# A nanobody against the outer membrane lipoprotein Blc

Target, bacterial outer membrane lipoprotein Blc: MKVILMILAAVMSTSCATTEFSKTVDYVDINRFMKKWYVIAGRLTFMESGAYNAVEVYTWNNQEDRIDIDFTLIKDSFEGKKKSIPQKGWIENTQTNAHWKVSPFWPLKFNYLVIDLAEDYSWTVIGVPGQEWIWIMSADWKMNDETLNMIIKRVSEMGYSVENIKRVPQQW

Starting nanobody, numbered sequentially along its chain: QVQLVESGGGLVQAEGSLRLSCLVSGDIRGAIEMGWYRQAPGKQREFVARIYIPGKLEYADSVRGRFTISKDNSKKTLYLQMGSLQPEDTAVYYCRLGGVSDYWGQGTQVTVSS

Folding the sequences together gives this model.
């Protein structure tokens, strides 16, 4: 299921971005990054459509030397059904910690790029080389429009596609 | 639930070598460091070496170049290879697992004779 959806999303997005994006932040302190992140806005995958209260929780797995990812959302309204998409991540570039391989299930792996990160780790932007998807995430579920627009401007200035970015409703 | 059991200590002559082991049992997901600390008589416990997530090796200046920390996930074991040992390395060595919770072993004695 997830492999097919990701393949279809990549194919459907190729008309928007043909150049492989490779820029990341210079360094991520993994301990500080292993926390709860609220998804504030993005261009999400088909599996994530209609997302309300989307949250990513990252936990380091010392037994397997990987990141355990717990991605949850509520479908179509705040009263909708909860959906959980557990994933596994492995750090690809250990000098920066900003490029991971992420797998929703074997054998699918995709590139996960930390393309922007607040100095205090209050927000971050995640992208992929094909630019099909983007996640703007925050430590706080509330983010005003001024801050969100500033982040989108930063991402656009990096050359990453910002088309069709939509807010994810958050109410906690 | 998490237990740490050190082994491999003993008496060794100066300039000798010793390998410490720390057998880890229980669920250690969420741990951010696995390391070694030591305490000489009359002194405070001090940092020796650690593996910090996602795999960064850190050493106290006093042991850098002489000690090597490593782990074997399949054996659930943390190691400290100690070389060029000096009498000043005499201490009880403790294994530590740090993170959401903090766990310590009971220690293993290392004695370096001159």
């Amino acid at each position: 299921m997830k492999v097919i959806l990701m393949i279809l999303a990549a194919v459907m997005s190729t008309s928007c971005a043909t150049t492989e994006f490779s820029k990341t932040v210079d360094y991520v302190d993994i301990n500080r990054f292993m926390k709860k992140w609220y998804v504030i806005a993005g261009r999400l995958t088909f599996m994530e459509s209609g997302a309300y209260n989307a949250v990513e929780v990252y936990t380091w797995n010392n037994q397997e030397d990987r990141i355990d990812i717990d991605f949850t959302l509520i479908k179509d309204s705040f009263e909708g059904k909860k959906k959980s998409i557990p994933q596994k991540g492995w750090i690809e570039n250990t000098q920066t910690n900003a490029h991971w391989k992420v797998s929703p299930f074997w054998p699918l792996k995709f590139n996960y790029l930390v393309i922007d990160l607040a100095e205090d780790y209050s927000w971050t932007v995640i992208g992929v080389p094909g630019q099909e998807w983007i996640w703007i995430m925050s430590a706080d579920w509330k983010m005003n429009d001024e801050t969100l627009n500033m982040i989108i401007k930063r991402v656009s200035e990096m050359g990453y596609s910002v088309e069709n970015i939509k807010r994810v409703p958050q109410q906690w | 639930q998490v237990q740490l059991v050190e082994s491999g200590g003993g008496l060794v002559q100066a300039e000798g070598s010793l390998r410490l082991s720390c057998l880890v049992s229980g669920d250690i997901r969420g741990a951010i460091e696995m390391g070694w600390y030591r305490q000489a008589p009359g002194k405070q416990r001090e940092f020796v070496a650690r593996i910090y997530i996602p795999g960064k090796l850190e050493y106290a200046d006093s042991v850098r170049g002489r000690f090597t920390i490593s782990k074997d996930n399949s054996k659930k074991t943390l190691y400290l290879q100690m070389g060029s040992l000096q009498p000043e390395d005499t201490a009880v060595y403790y294994c530590r697992l740090g993170g959401v919770s903090d766990y310590w072993g009971q220690g293993t004695q290392v004695t370096v004779s001159s």

All structures and binding effects here are computed rather than measured, so they could be mistaken.

## CDR1 and CDR2 around the target's W60

Carrying A31I/I53P, the binder forms a predicted interaction with the target that is stronger than that of the starting design. In CDR1, I31 keeps alanine's backbone hydrogen bond to target N62 but stops packing against it. In CDR2, P53 keeps isoleucine's hold on target I30 and W60 while losing N31, and the binder's P54 trades target W60 for T94. Proline may stiffen the loop against this hydrophobic patch, though neither change is tested alone. This design becomes the running best.

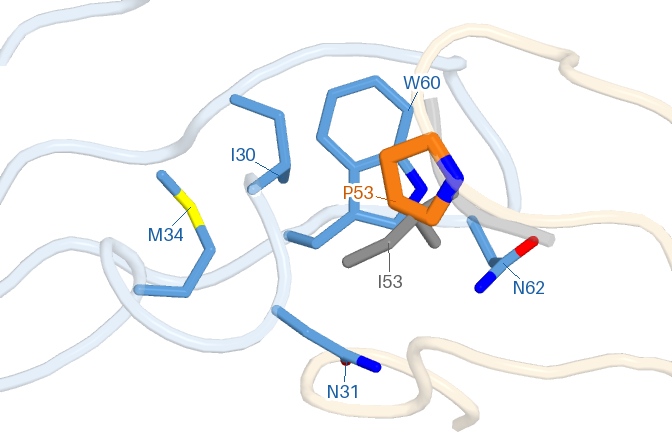
I53P near target I30, W60 and N62, with the old side chain gray, the new one orange and target residues blue. Only one of the repeated predictions is pictured each time, with dashes for its possible hydrogen bonds; the discussion ignores those that don't recur across predictions.

The P53L/P54V variant is seemingly a far weaker binder, and no reliable complex can be modelled. The two prolines had covered target I30, W60, I91 and T94. Leucine and valine are also hydrophobic, so the trouble may lie in loop shape. Both changes are dropped.

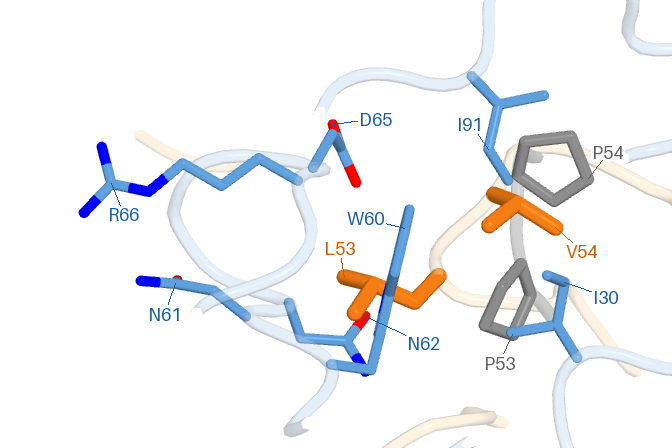
P53L/P54V laid over the earlier pose, near target I30, W60 and I91.

P53M is predicted to make a worse binder than the running best. Methionine still touches target W60 but exchanges I30 for the polar N62. The binder's Y52 gains a hydrogen bond to target D29, while P54 slips from target T94 back to W60. A long, flexible side chain seems to fit less well than the compact ring, and proline stays.

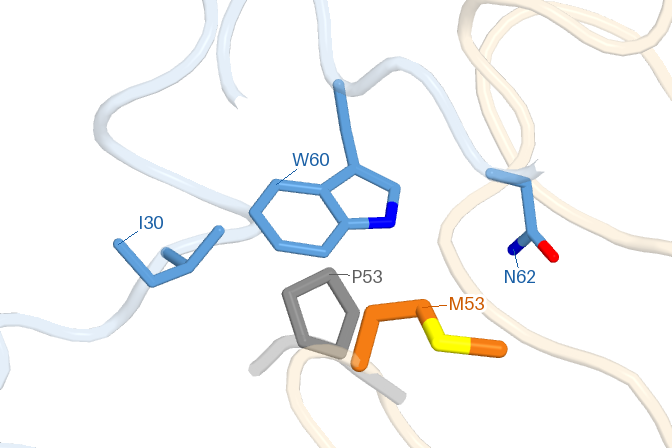
P53M beside target I30, W60 and N62.

With I28N/G30V/P54V, the binder may well bind far less avidly, and its pose becomes uncertain. In the running best, I28 rests on target N62, G30 makes a backbone-to-backbone hydrogen bond with target W60, and P54 lies against target I91 and T94. Valine could crowd the close approach that glycine allows, but any of the three discarded changes might be responsible.

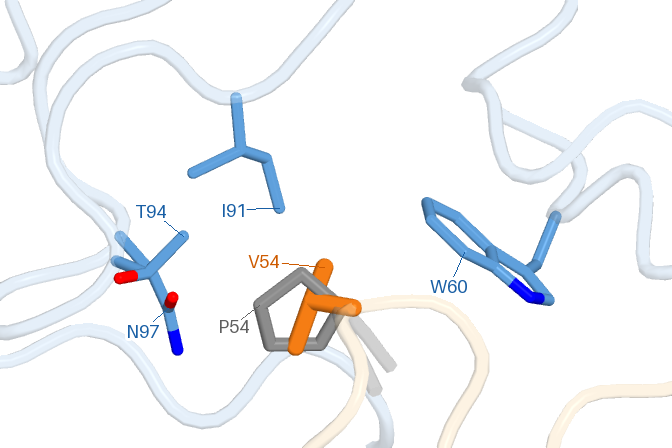
P54V overlaid on the earlier pose, with target W60, I91, T94 and N97.

From what the model says, P54Q likely diminishes binding sharply. Proline's packing on target I91 and T94 gives way to no dependable pose. With its present neighbours, the loop may rely on the ring's rigidity, and the change is set aside.

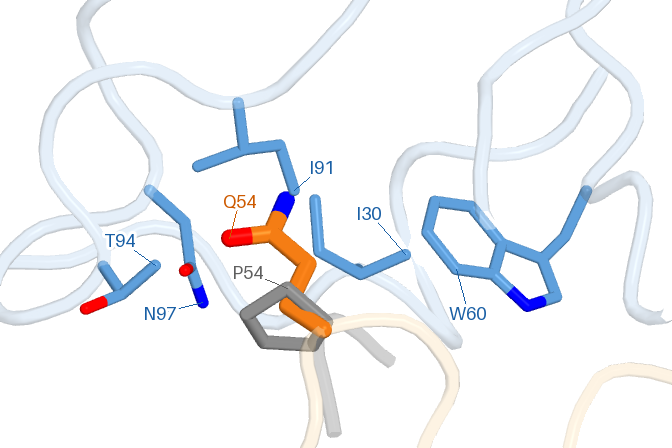
P54Q superimposed on the earlier pose, near target W60, I91 and T94.

## CDR1 along the target's T59 to Q63

Introduced into the running best, R29S produces a large predicted loss in binding. The arginine had lain against target N61, and with serine the binder finds no convincing placement. Serine lacks both the reach and the positive charge, either of which could matter near the target's acidic D68. Arginine is retained.

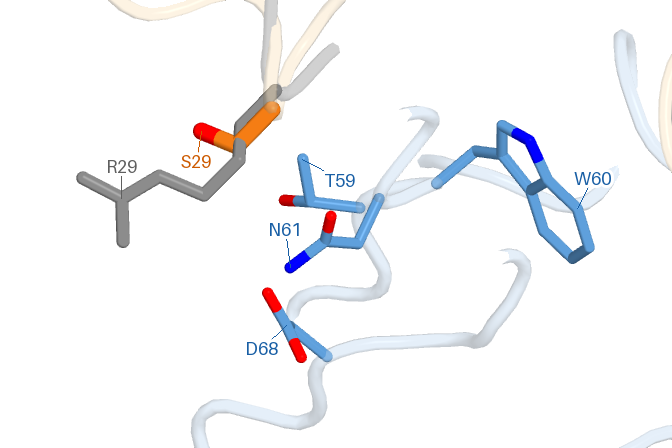
R29S with target T59, W60, N61 and D68.

With I32Y, the modelled interaction is weaker than that of the running best. Tyrosine packs against the same target residues as isoleucine, namely N31, M34 and W60, so the contacts do not explain the loss. The aromatic ring may simply be too bulky, and it is not kept.

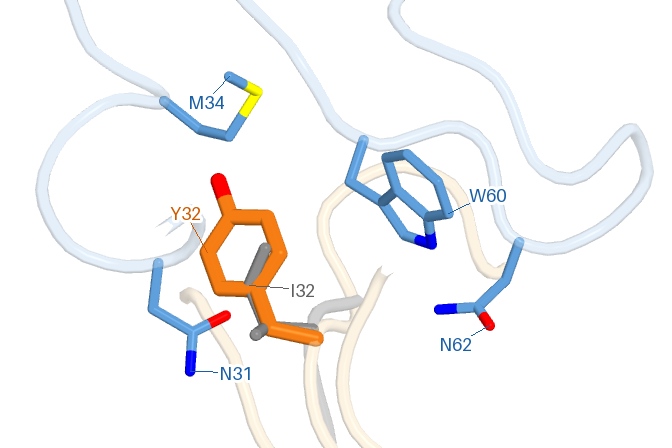
I32Y beside target N31, M34 and W60.

The G30T/I32G variant appears in the model to be a much weaker binder, with no trustworthy pose. It puts a branched side chain where the binder's backbone meets that of target W60, and strips away the one that covered target N31, M34 and W60. Either could unsettle CDR1, and neither goes forward.

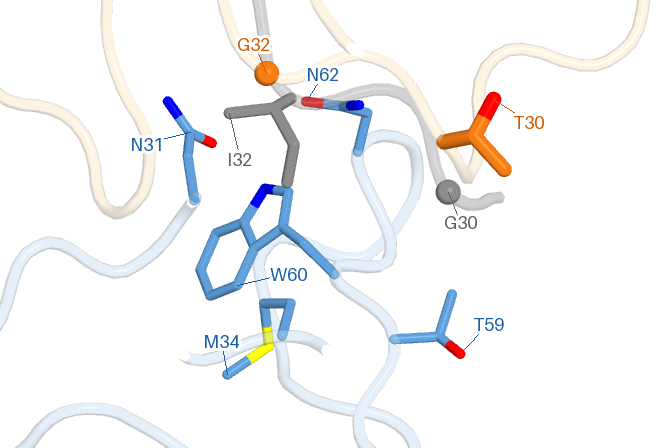
G30T/I32G near target N31, M34, W60 and N62.

The I28L variant is predicted to be a better binder than the running best. Isoleucine packed against target N62, whereas leucine only grazes W60, N62 and Q63. Meanwhile the binder's I31 comes to rest on target N62, so the benefit may come from how the loop settles. This is the new running best.

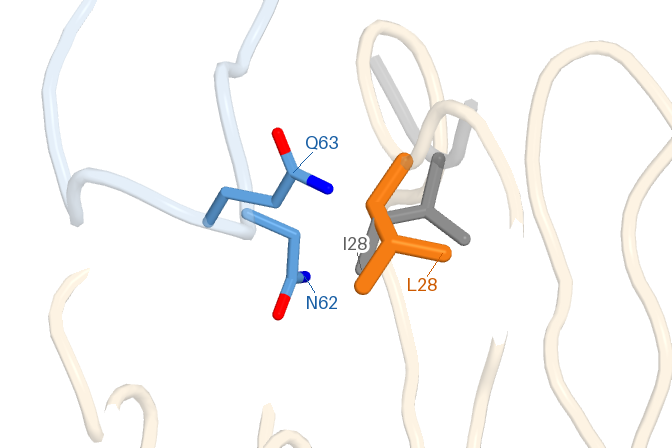
I28L next to target N62 and Q63.

## CDR2 and its neighbours, between the target's D65 and T94

With I32V/P54Q, the binder may well hold the target far less tightly, and the model cannot place it with confidence. I32 had contacted target N31 and W60, and P54 target I91, T94 and N97. Since P54Q alone had the same effect earlier, valine need not be at fault. The running best stands.

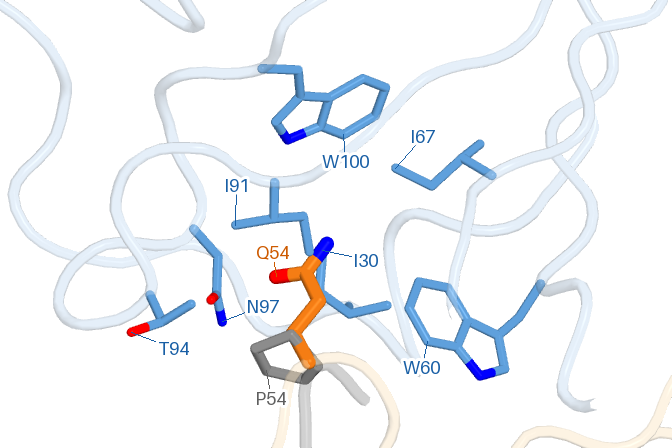
P54Q laid over the earlier pose, among target W60, I91, T94 and N97.

According to the model, Y52L/G55R/K56R likely enhances binding. Y52 only brushed target N31, and neither G55 nor K56 had a lasting contact. Now L52 sits clear of the target, R55 forms a salt bridge with target D65, and R56 donates a hydrogen bond to target Y27. Arginine's long reach and multiple donors plausibly suit this polar rim, although the three contributions cannot be separated. All three enter the running best.

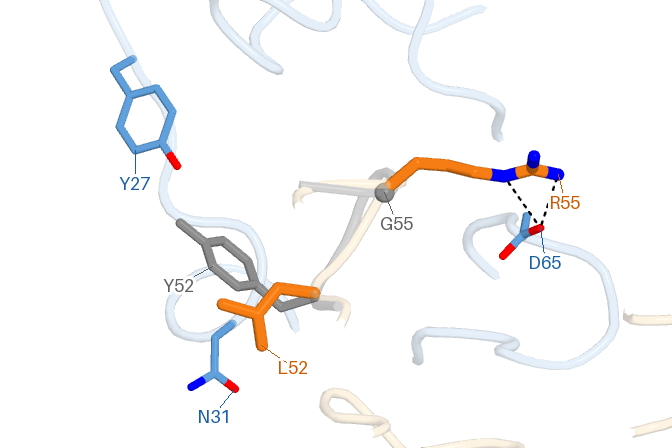
Y52L and G55R with target Y27, N31 and D65.

Added to that design, M34Q/P53W/P54F produces a steep drop in predicted binding and leaves no credible pose. The binder's M34 had packed on target N62, P53 on target I30 and W60, and P54 on target I91 and T94. Two large aromatics may overfill the prolines' space, and glutamine may disturb a position that usually faces the nanobody's core. None is kept.

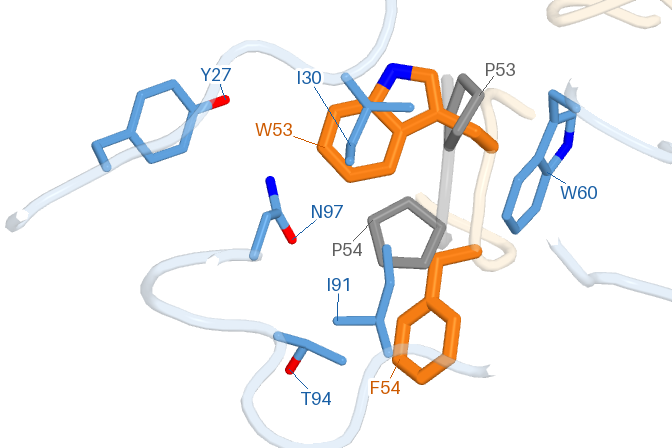
P53W/P54F near target I30, W60, I91 and T94.

Carrying P54Q on its own, the binder now forms a stronger computed interaction than the running best does. Glutamine preserves proline's packing on target I91 and T94, adds W90, and hydrogen-bonds to the backbones of target D65 and I91. The binder's R56 gains a hydrogen bond to the backbone of target T94, while R29 loses its packing on target D68 and I31 its packing on target N62.

Both earlier designs with P54Q lacked Y52L/G55R/K56R. Those neighbours may hold the loop well enough that proline is dispensable and an amide can find its partners. A change that loses in one setting can therefore win in another, and Q54 joins the running best.

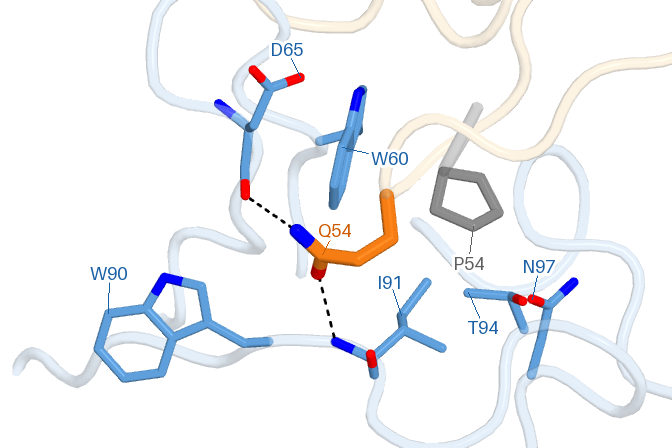
P54Q among target D65, W90, I91 and T94.

## The loops around the target's N62 and Q63

The L28T/I32V/D102E variant, modelled with the target, is seemingly a stronger binder. T28 skims target N62 and Q63, where leucine skimmed W60 and N62. V32 keeps target N31 and W60 but gives up I30, and position 102 in CDR3 makes no stable contact with either side chain. The binder's I31 loses its hydrogen bond to target N62, and its M34 no longer packs there. These contacts do not account for the gain, but the three changes are carried forward together.

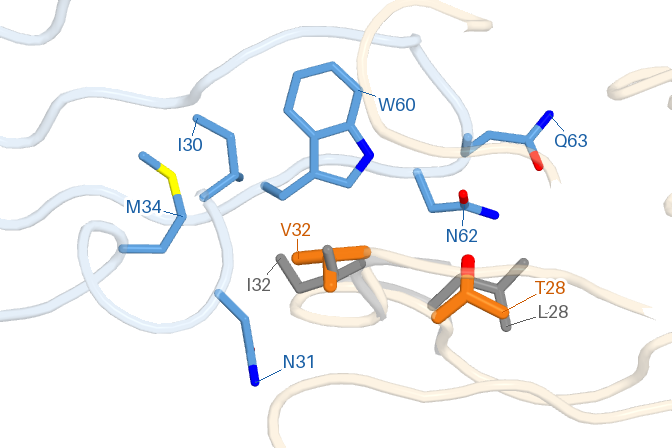
L28T/I32V near target N31, W60, N62 and Q63.

G30D/M34Y/P53F is predicted to give a far worse binder than the running best, with no clear pose. It replaces the glycine bonded to target W60, the methionine lightly touching target N62, and the proline on target I30 and W60. Every new side chain is larger, so crowding is a reasonable guess, and the design is discarded.

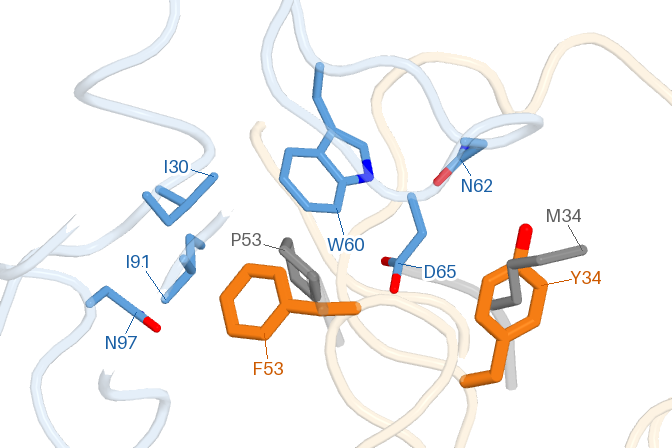
M34Y/P53F near target I30, W60 and N62.

With T28K/I31V/R55K, the binder may well bind much less avidly. CDR1 actually gains contacts: in place of glancing touches, K28 and V31 both pack on and hydrogen-bond to target N62, and K28 also packs on Q63. The binder's R56 bonds to target Y27, and its N73 to the backbone of target N62. However, K55 fails to keep arginine's salt bridge to target D65, and Q54 loses both backbone hydrogen bonds and its packing on target W90. This suggests that the CDR2 network outweighs extra contacts at N62, though R55K is not tested alone. The running best is unchanged.

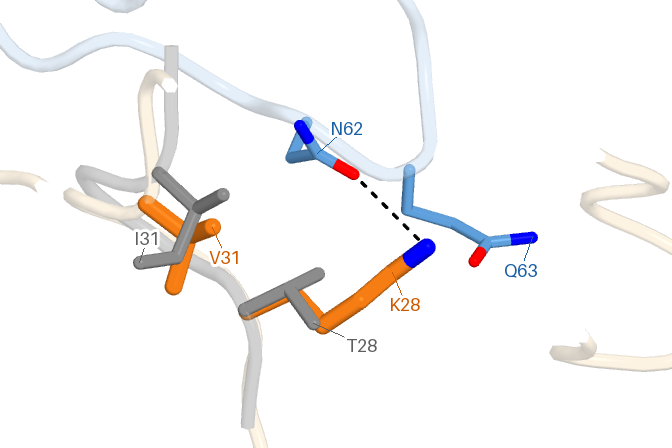
T28K/I31V beside target N62 and Q63.

## The whole interface

The best design overall carries I28T/A31I/I32V/Y52L/I53P/P54Q/G55R/K56R/D102E. It has a confidently modelled interface and is predicted to bind far better than the start.

Final nanobody: QVQLVESGGGLVQAEGSLRLSCLVSGDTRGIVEMGWYRQAPGKQREFVARILPQRRLEYADSVRGRFTISKDNSKKTLYLQMGSLQPEDTAVYYCRLGGVSEYWGQGTQVTVSS

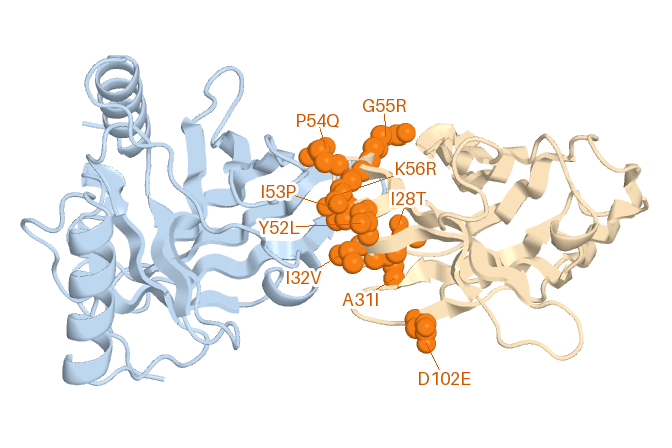
The final complex, with the target pale blue, the binder pale orange and side chains that differ from the start as orange spheres.

The predictions favor a binder that fits compactly around target W60. That means glycine at binder position 30 for the backbone hydrogen bond, a modest aliphatic side chain at 32 against target N31 and W60, and proline at 53 against target I30 and W60.

Around this patch, they favor long polar and positive side chains. The binder's R29 packs on target T59 and pairs with D68, R55 pairs with target D65, and R56 bonds to the backbone of target T94. Glutamine at 54 links target D65, W90, I91 and T94, but is favored only alongside L52, R55 and R56. Framework residues K71 and N73, never varied, add polar bonds to target N62, Q63 and D65.

The predictions argue against serine at binder position 29, tyrosine at 32 and methionine at 53. More tentatively, since these come only in combinations, they disfavor replacing G30 or M34 in the binder, putting aromatics at 53 or 54, and using lysine at 55. Extra contacts with target N62 seem a poor trade for the CDR2 network around target D65.